# A two-helix minibinder against a paired amphipathic helix protein

The starting design was a 63-residue minibinder whose two helices lay against a paired amphipathic helix protein from Schizophyllaceae.

Target: MDQRAAHTSRDESTSSRGPPPTPPLGTDLDVSDALSYLDTVKACFRDRPEVYREFLDAMKDLKNQSIDIRQCVDRVVELFRGYPDLIVGFNVFLPRGSILDPNTFAVVRLPGS

Starting binder: QSIEEIFRRILRRSEEIRREIRRKLRERLGGGADEEEIEELLDEADAIFIMIIAKMLRRAAAQ

The predicted pose of the binder on its target:
């Protein structure tokens, strides 16, 4: 049931949905990665569009400094409960000091520094 | 190397990041959009920007 995830990426001998090719971490590639992640989140919550909107609201609140990173991460983890792939993917975008445990899906709090 | 140099690099790149986000999101709209689509696009642009900034900070802090 998985045209994009299960068909092992069309015989290009790449890992499943693994990391992109080894291009440098440039601005244009980072935008494409973030956009692709948003598309994935939106697709996962197609039945519950309010969840996707709440995710976008959390990001907006963080941008406006209405909440801090810890509060933002807590909100996102609650929204993505039951979606481990989304939590793992979000971890790529977390600043240092915020780590999601891939086995328990618990968030380790930022160190007090 | 210093926190100030990291911050200045992020500021310079933030304008470039915003341009690239704007370009890619406009391409997805195809030129015609109602107000609801535009509002969502702006929210998506904010999310993309924050995710990229956080990733840049993660990389800088690891060094």
């Amino acid at each position: 049931m998985d045209q994009r995830a299960a068909h092992t990426s069309r015989d290009e001998s790449t890992s499943s949905r693994g990391p992109p090719p080894t291009p440098p971490l440039g601005t244009d590639l980072d935008v494409s990665d973030a956009l692709s992640y948003l598309d994935t989140v939106k697709a996962c919550f197609r039945d519950r569009p309010e969840v996707y909107r709440e995710f976008l609201d959390a990001m907006k609140d963080l941008k406006n400094q209405s909440i801090d990173i810890r509060q933002c991460v807590d909100r996102v983890v609650e929204l993505f409960r039951g979606y481990p792939d989304l939590i793992v993917g979000f971890n790529v975008f977390l600043p240092r000091g915020s780590i999601l445990d891939p086995n328990t899906f618990a968030v380790v709090r930022l160190p007090g520094s | 190397q210093s926190i100030e140099e990291i911050f200045r690099r992020i500021l310079r790149r933030s304008e470039e990041i915003r341009r690239e986000i704007r370009r890619k999101l406009r391409e997805r709209l195809g030129g015609g959009a109602d107000e609801e689509e535009i509002e969502e696009l702006l929210d998506e642009a904010d999310a993309i920007f924050i995710m990229i900034i956080a990733k840049m900070l993660r990389r800088a802090a690891a060094q």

The binder's first helix ran along target residues T27, V31 and L35. Its second set A47, I48, I50 and M51 against a hydrophobic surface that included target A34, L38, M59 and F93, with charged residues to either side. All structures and outcomes described here were computed, and none was measured. Each mutant was compared with the parent, the best design up to that point, and replaced it only if predicted to bind better.

## The charged rim and the second helix

The first mutant combined R18→E and E20→R. Binder R18 had sat near the like-charged target K63, and E20 against target D28 and V31. For this mutant, we expected stronger binding than for the starting design, and it became the parent. E18 formed a salt bridge with K63 and R20 another with D28, while binder F49 also met K63. Better charge matching was the likely reason, though the two contributions could not be separated.

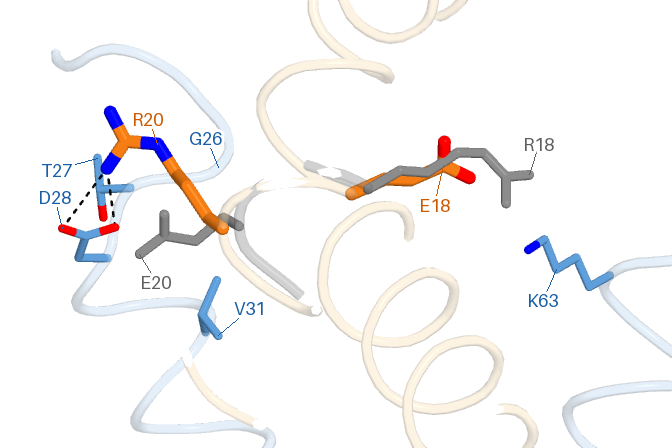
R18→E and E20→R near target D28, V31 and K63, with old side chains in gray, new ones in orange and target residues in blue. Each close-up shows one of several predicted models, with close polar atoms joined by dashes; the text goes by what most predictions agree on, which may be fewer bonds.

E44→L and I52→P altered the second helix, where E44 had touched target L38 and L56 and hydrogen-bonded to Y52, and I52 had touched target D30 and V31. Relative to the parent, the mutant was predicted to bind far worse. No reliable pose emerged. Proline probably disrupted the helix, and leucine could not keep the hydrogen bond.

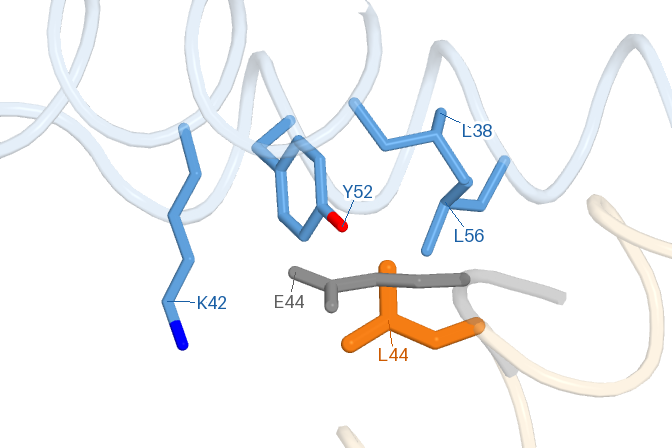
E44→L with target L38, K42, Y52 and L56.

In the I10→V, A54→L mutant, I10 had made no lasting target contact and A54 had rested on target P95. The predicted consequence for complex formation was a large gain, and both mutations were carried forward. V10 stayed clear of the target, but L54 reached I69 as well as P95, and binder E4 engaged target D68 and I69. The larger leucine plausibly filled vacant space, although an indirect contribution from V10 remained possible.

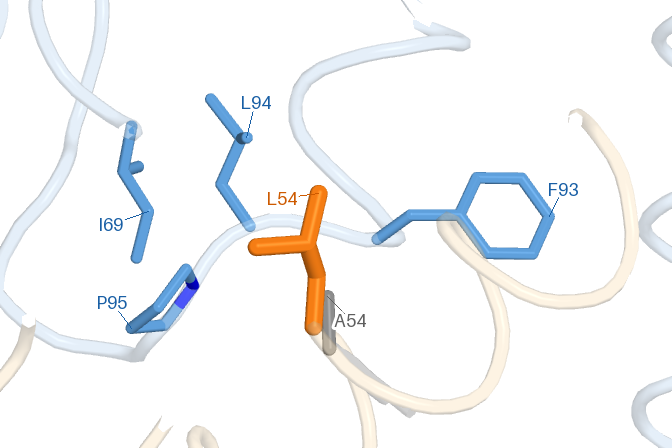
A54→L with target I69, F93, L94 and P95.

## The hydrophobic centre and its borders

E18→R and M51→L replaced the partner of target K63 and a methionine lying among target A34, Y37, L38, F90 and F93. The modelled effect on affinity was strongly detrimental. L51 lost Y37 and L38, while R18 again faced a positive charge. Restored repulsion was a plausible cause, but leucine's share was unknown.

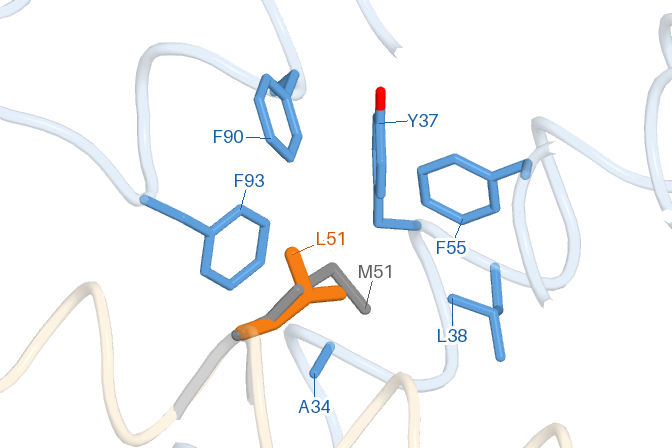
M51→L with target A34, Y37, L38, F55, F90 and F93.

E44→D was paired with R58→L. Binder E44 had bonded to target Y52 and K42 while touching L38 and L56, and R58 had hydrogen-bonded to the backbone of target V92 and L94 beside P95. We expected weaker binding than the parent's. The shorter D44 kept L38 and the Y52 hydrogen bond but lost K42 and L56, and L58 merely lay against P95 and R96. Lost polar bonds at either site could have been responsible.

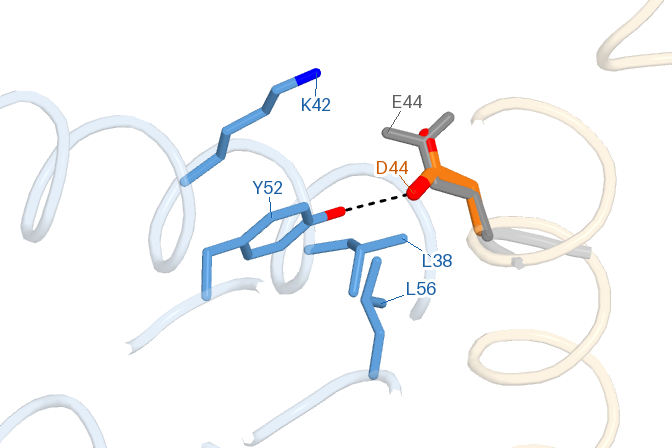
E44→D with target L38, K42, Y52 and L56.

Next came E4→M and I48→L. Binder E4 had touched target D68, despite their like charges, and hydrogen-bonded to the I69 backbone; I48 had covered target V31, A34, L35 and L38. This mutant was predicted to bind worse. M4 stayed against D68 and I69 without the hydrogen bond, and L48 lost V31. Isoleucine's branching may have fitted that surface better, though neither mutation was tested alone.

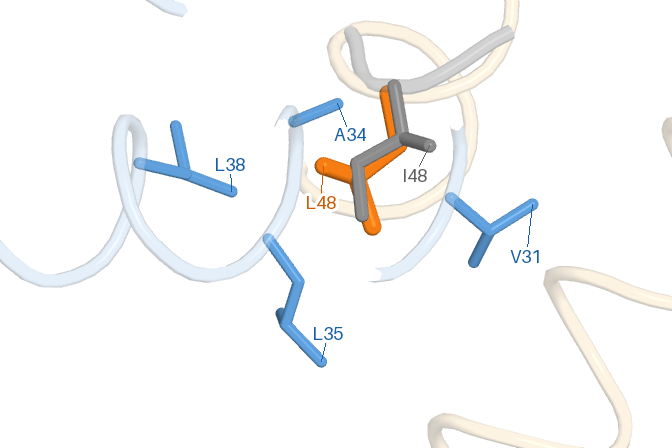
I48→L with target V31, A34, L35 and L38.

R8→Q and A47→I changed residues that had rested on target Q65 and on target L38 and M59, respectively. The computed consequence was a large loss. Q8 hydrogen-bonded to Q65 and I47 additionally reached F55 and L56, while binder M51 left target F90. The added contacts did not explain the result; crowding at position 47 or loss of the arginine might have.

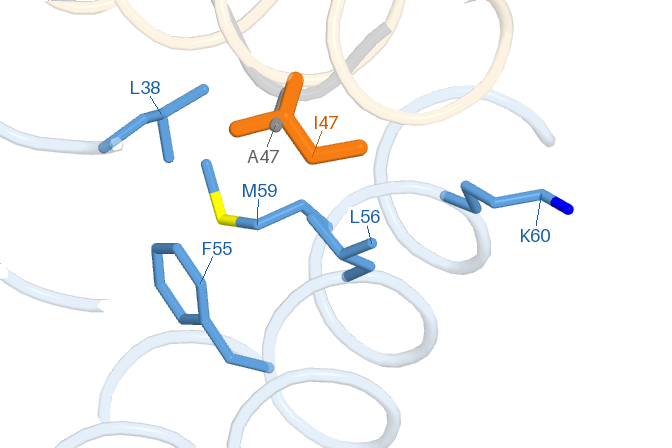
A47→I with target L38, F55, L56, M59 and K60.

E4→M returned with M51→I, replacing the residue bonded to the target I69 backbone and the methionine at the hydrophobic centre. No effect on affinity was expected, and the parent was retained. M4 lost the hydrogen bond, and I51 touched only A34 and F93. Methionine's full reach therefore seemed dispensable, which cast more suspicion on E18→R in the earlier M51→L mutant.

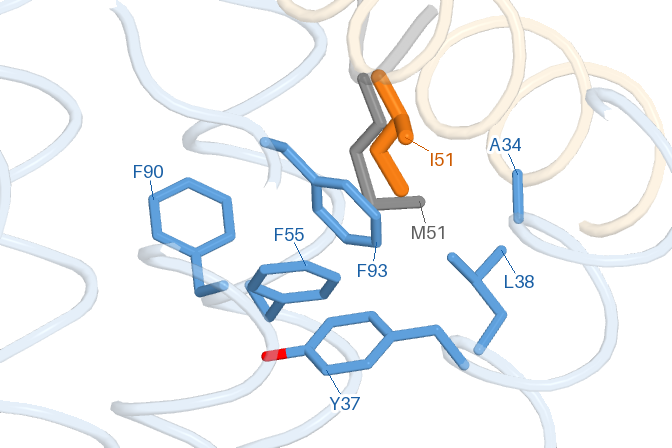
M51→I with target A34, Y37, L38, F55, F90 and F93.

## The amino-terminal patch and neighbouring sites

F7→T and L11→Y lay early in the first helix, where F7 had leaned on target L62 and I69 and L11 had only grazed target K63 and Q65. We expected much weaker binding for this mutant. Neither new residue held a steady contact, and binder E4 also left the target. Removing the phenyl ring may have released this end of the helix, or tyrosine may have displaced it.

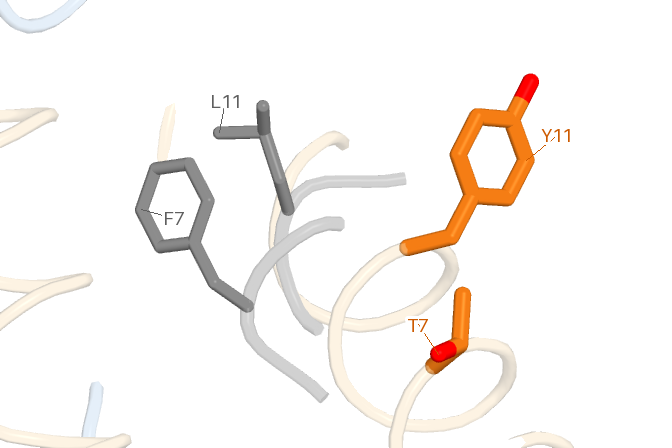
F7→T and L11→Y, with the parent superimposed on the mutant's pose.

I3→Q and M51→A replaced hydrophobic residues that had touched target P95 and the surface around target A34 and F93, respectively. Relative to the parent, predicted binding was far worse. Q3 only brushed the target, and A51 kept F93 alone. Alanine probably left a hollow that isoleucine had sufficiently filled, although the polar Q3 may also have been costly.

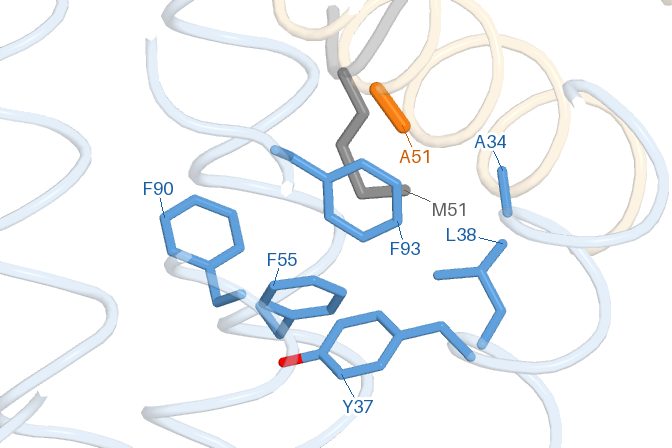
M51→A with target A34, Y37, L38, F55, F90 and F93.

E4→Y and E18→T changed the binder's contacts with target D68 and I69 and with target K63. The modelled consequence was a large loss. Neither replacement contacted the target steadily, and binder F7 and R8 lost their partners as R20 and R23 gained contacts around target T27 and D28. The first helix had apparently shifted, whether through tyrosine's bulk or the missing salt bridge.

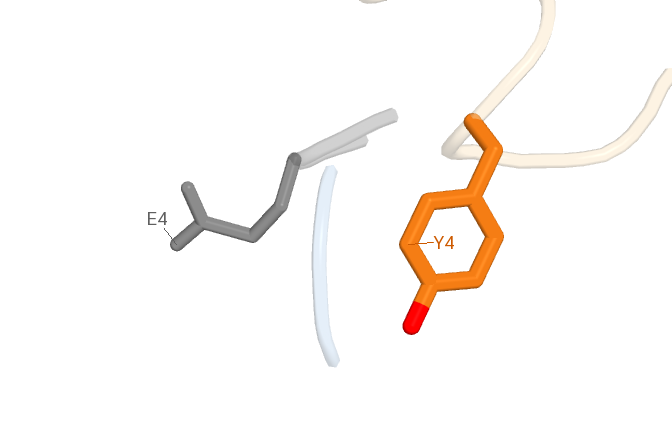
E4→Y, with the parent superimposed on the mutant's pose.

E4→N was combined with E40→D. Binder E4 had bonded to the target I69 backbone, and E40 had paired with target K42. The predicted effect on affinity was negligible, so the parent stood. N4 preserved the backbone hydrogen bond, while D40 paired with target R53 instead. Each apparently offered an adequate polar substitute.

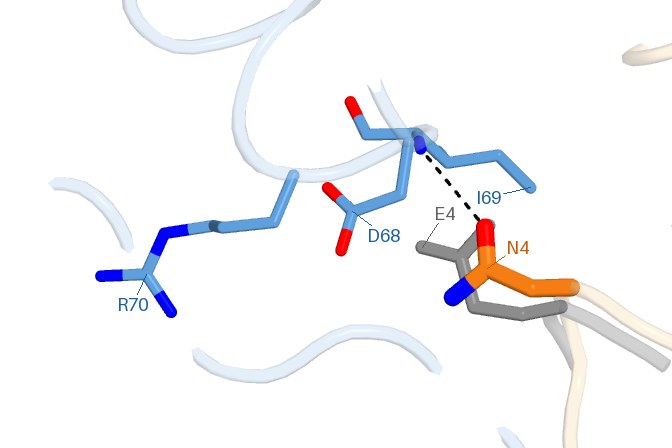
E4→N with target D68, I69 and R70.

## The target helix from D30 to D39 and the loop around P95

R28→V and I48→Q both faced target L35. Binder R28 had also paired with target D39, and I48 had also covered V31, A34 and L38. We expected binding far weaker than the parent's. V28 held no steady contact, Q48 kept only L35 and L38, and binder I21 and K24 left V31. A lost salt bridge and an amide on a hydrophobic surface were both likely penalties.

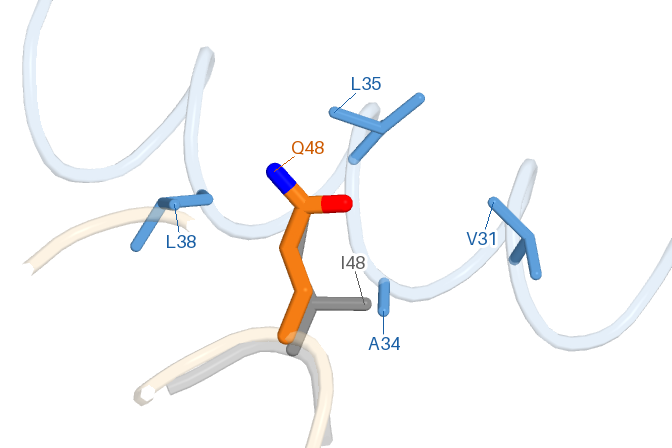
I48→Q with target V31, A34, L35 and L38.

I52→V and K55→L followed. Binder I52 had touched target D30 and V31, while K55 had formed a salt bridge with D30 and lain against target F93, with a hydrogen bond between their backbones. This mutant was predicted to bind better and became the parent. V52 kept the same partners, and L55 gave up the salt bridge while keeping the other contacts. No new contact explained the gain, but leucine may have suited the aromatic F93 better than lysine had.

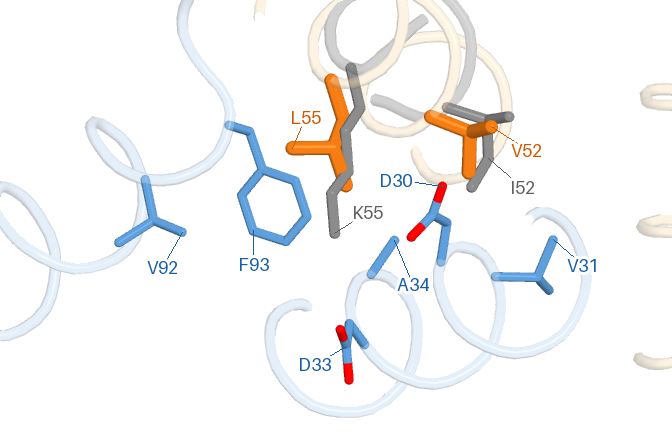
K55→L and I52→V with target D30, V31, D33, A34, V92 and F93.

R8→Q reappeared with R58→F. Binder R8 had touched target Q65, and R58 had hydrogen-bonded to the backbone of target N91, V92 and L94. The computed consequence was a large loss. Q8 scarcely reached Q65, F58 lay on P95 and R96, and binder L55 lost its backbone bond to F93. Like leucine, phenylalanine could not donate arginine's hydrogen bonds. However, R8→Q had now featured in two large predicted losses and could have shared the responsibility.

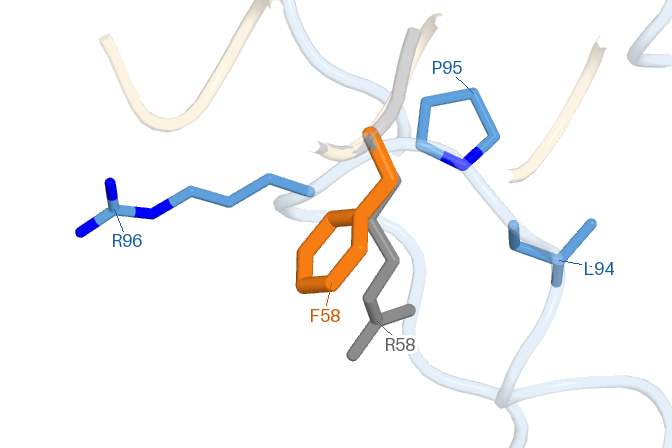
R58→F with target L94, P95 and R96, the parent superimposed on the mutant's pose.

## Peripheral residues and the central pocket

E4→M was next paired with E40→H, again replacing the partners of the target I69 backbone and target K42. No appreciable effect on affinity was expected, and the parent was kept. M4 touched D68 and I69, and H40 hydrogen-bonded to target R53. Both positions appeared tolerant, which pointed to I48→L as the likelier liability in its earlier pairing with E4→M.

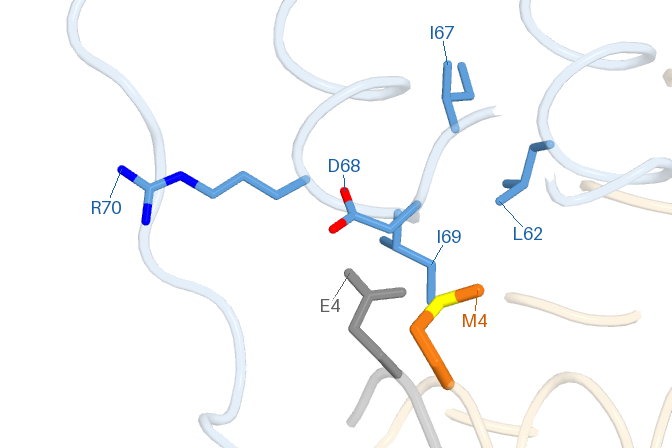
E4→M with target L62, I67, D68, I69 and R70.

R20→T and M51→F replaced an arginine that had touched target P23 and paired with D28, and a methionine then contacting target A34, Y37, L38 and F93. We expected weaker binding than the parent's. T20 made no lasting contact, although binder K24 took up D28. F51 gained F55, M59 and F90 but lost L38. Either the ring fitted imperfectly or its wider reach failed to offset the loss of R20.

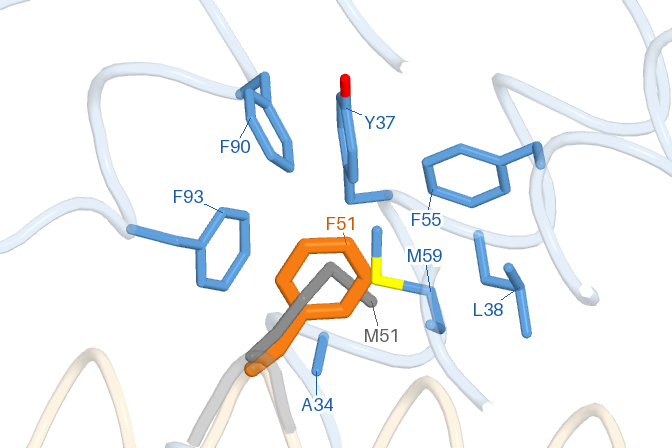
M51→F with target A34, Y37, L38, F55, M59, F90 and F93.

## What the predictions favor

The best design carried I10→V, R18→E, E20→R, I52→V, A54→L and K55→L. It had a confidently modelled interface and was predicted to bind far better than the starting design.

Final binder: QSIEEIFRRVLRRSEEIERRIRRKLRERLGGGADEEEIEELLDEADAIFIMVILLMLRRAAAQ

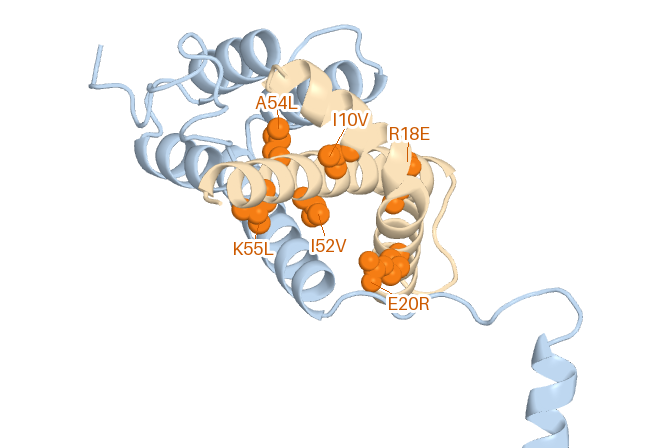
The final complex, with the target in pale blue, the binder in pale orange and side chains differing from the start as orange spheres.

Because mutations came in pairs, preferences at single positions remained inferences. The predictions favored a hydrophobic core on the binder's second helix: a small residue at 47, isoleucine at 48 over target A34, L35 and L38, and methionine or isoleucine at 51. Valine served at 52, with leucines at 54, against target I69 and P95, and at 55, against F93. On the first helix, they favored keeping I3 on target P95 and F7 on L62 and I69.

Around this core, the predictions favored complementary charges and hydrogen bonds: binder E18 with target K63, R20 with D28, R28 with D39, E44 with K42 and Y52, and R58 with the backbone from N91 to L94. Binder R8 also seemed worth keeping, whereas position 40 accepted aspartate or histidine and position 4 methionine or asparagine.

The changes to avoid, judged by predicted binding, were proline within the second helix, a positive charge facing target K63, a polar residue at binder position 48, alanine at 51, and added bulk at 47 or tyrosine at 4 or 11. Touching more of the target did not by itself improve a prediction.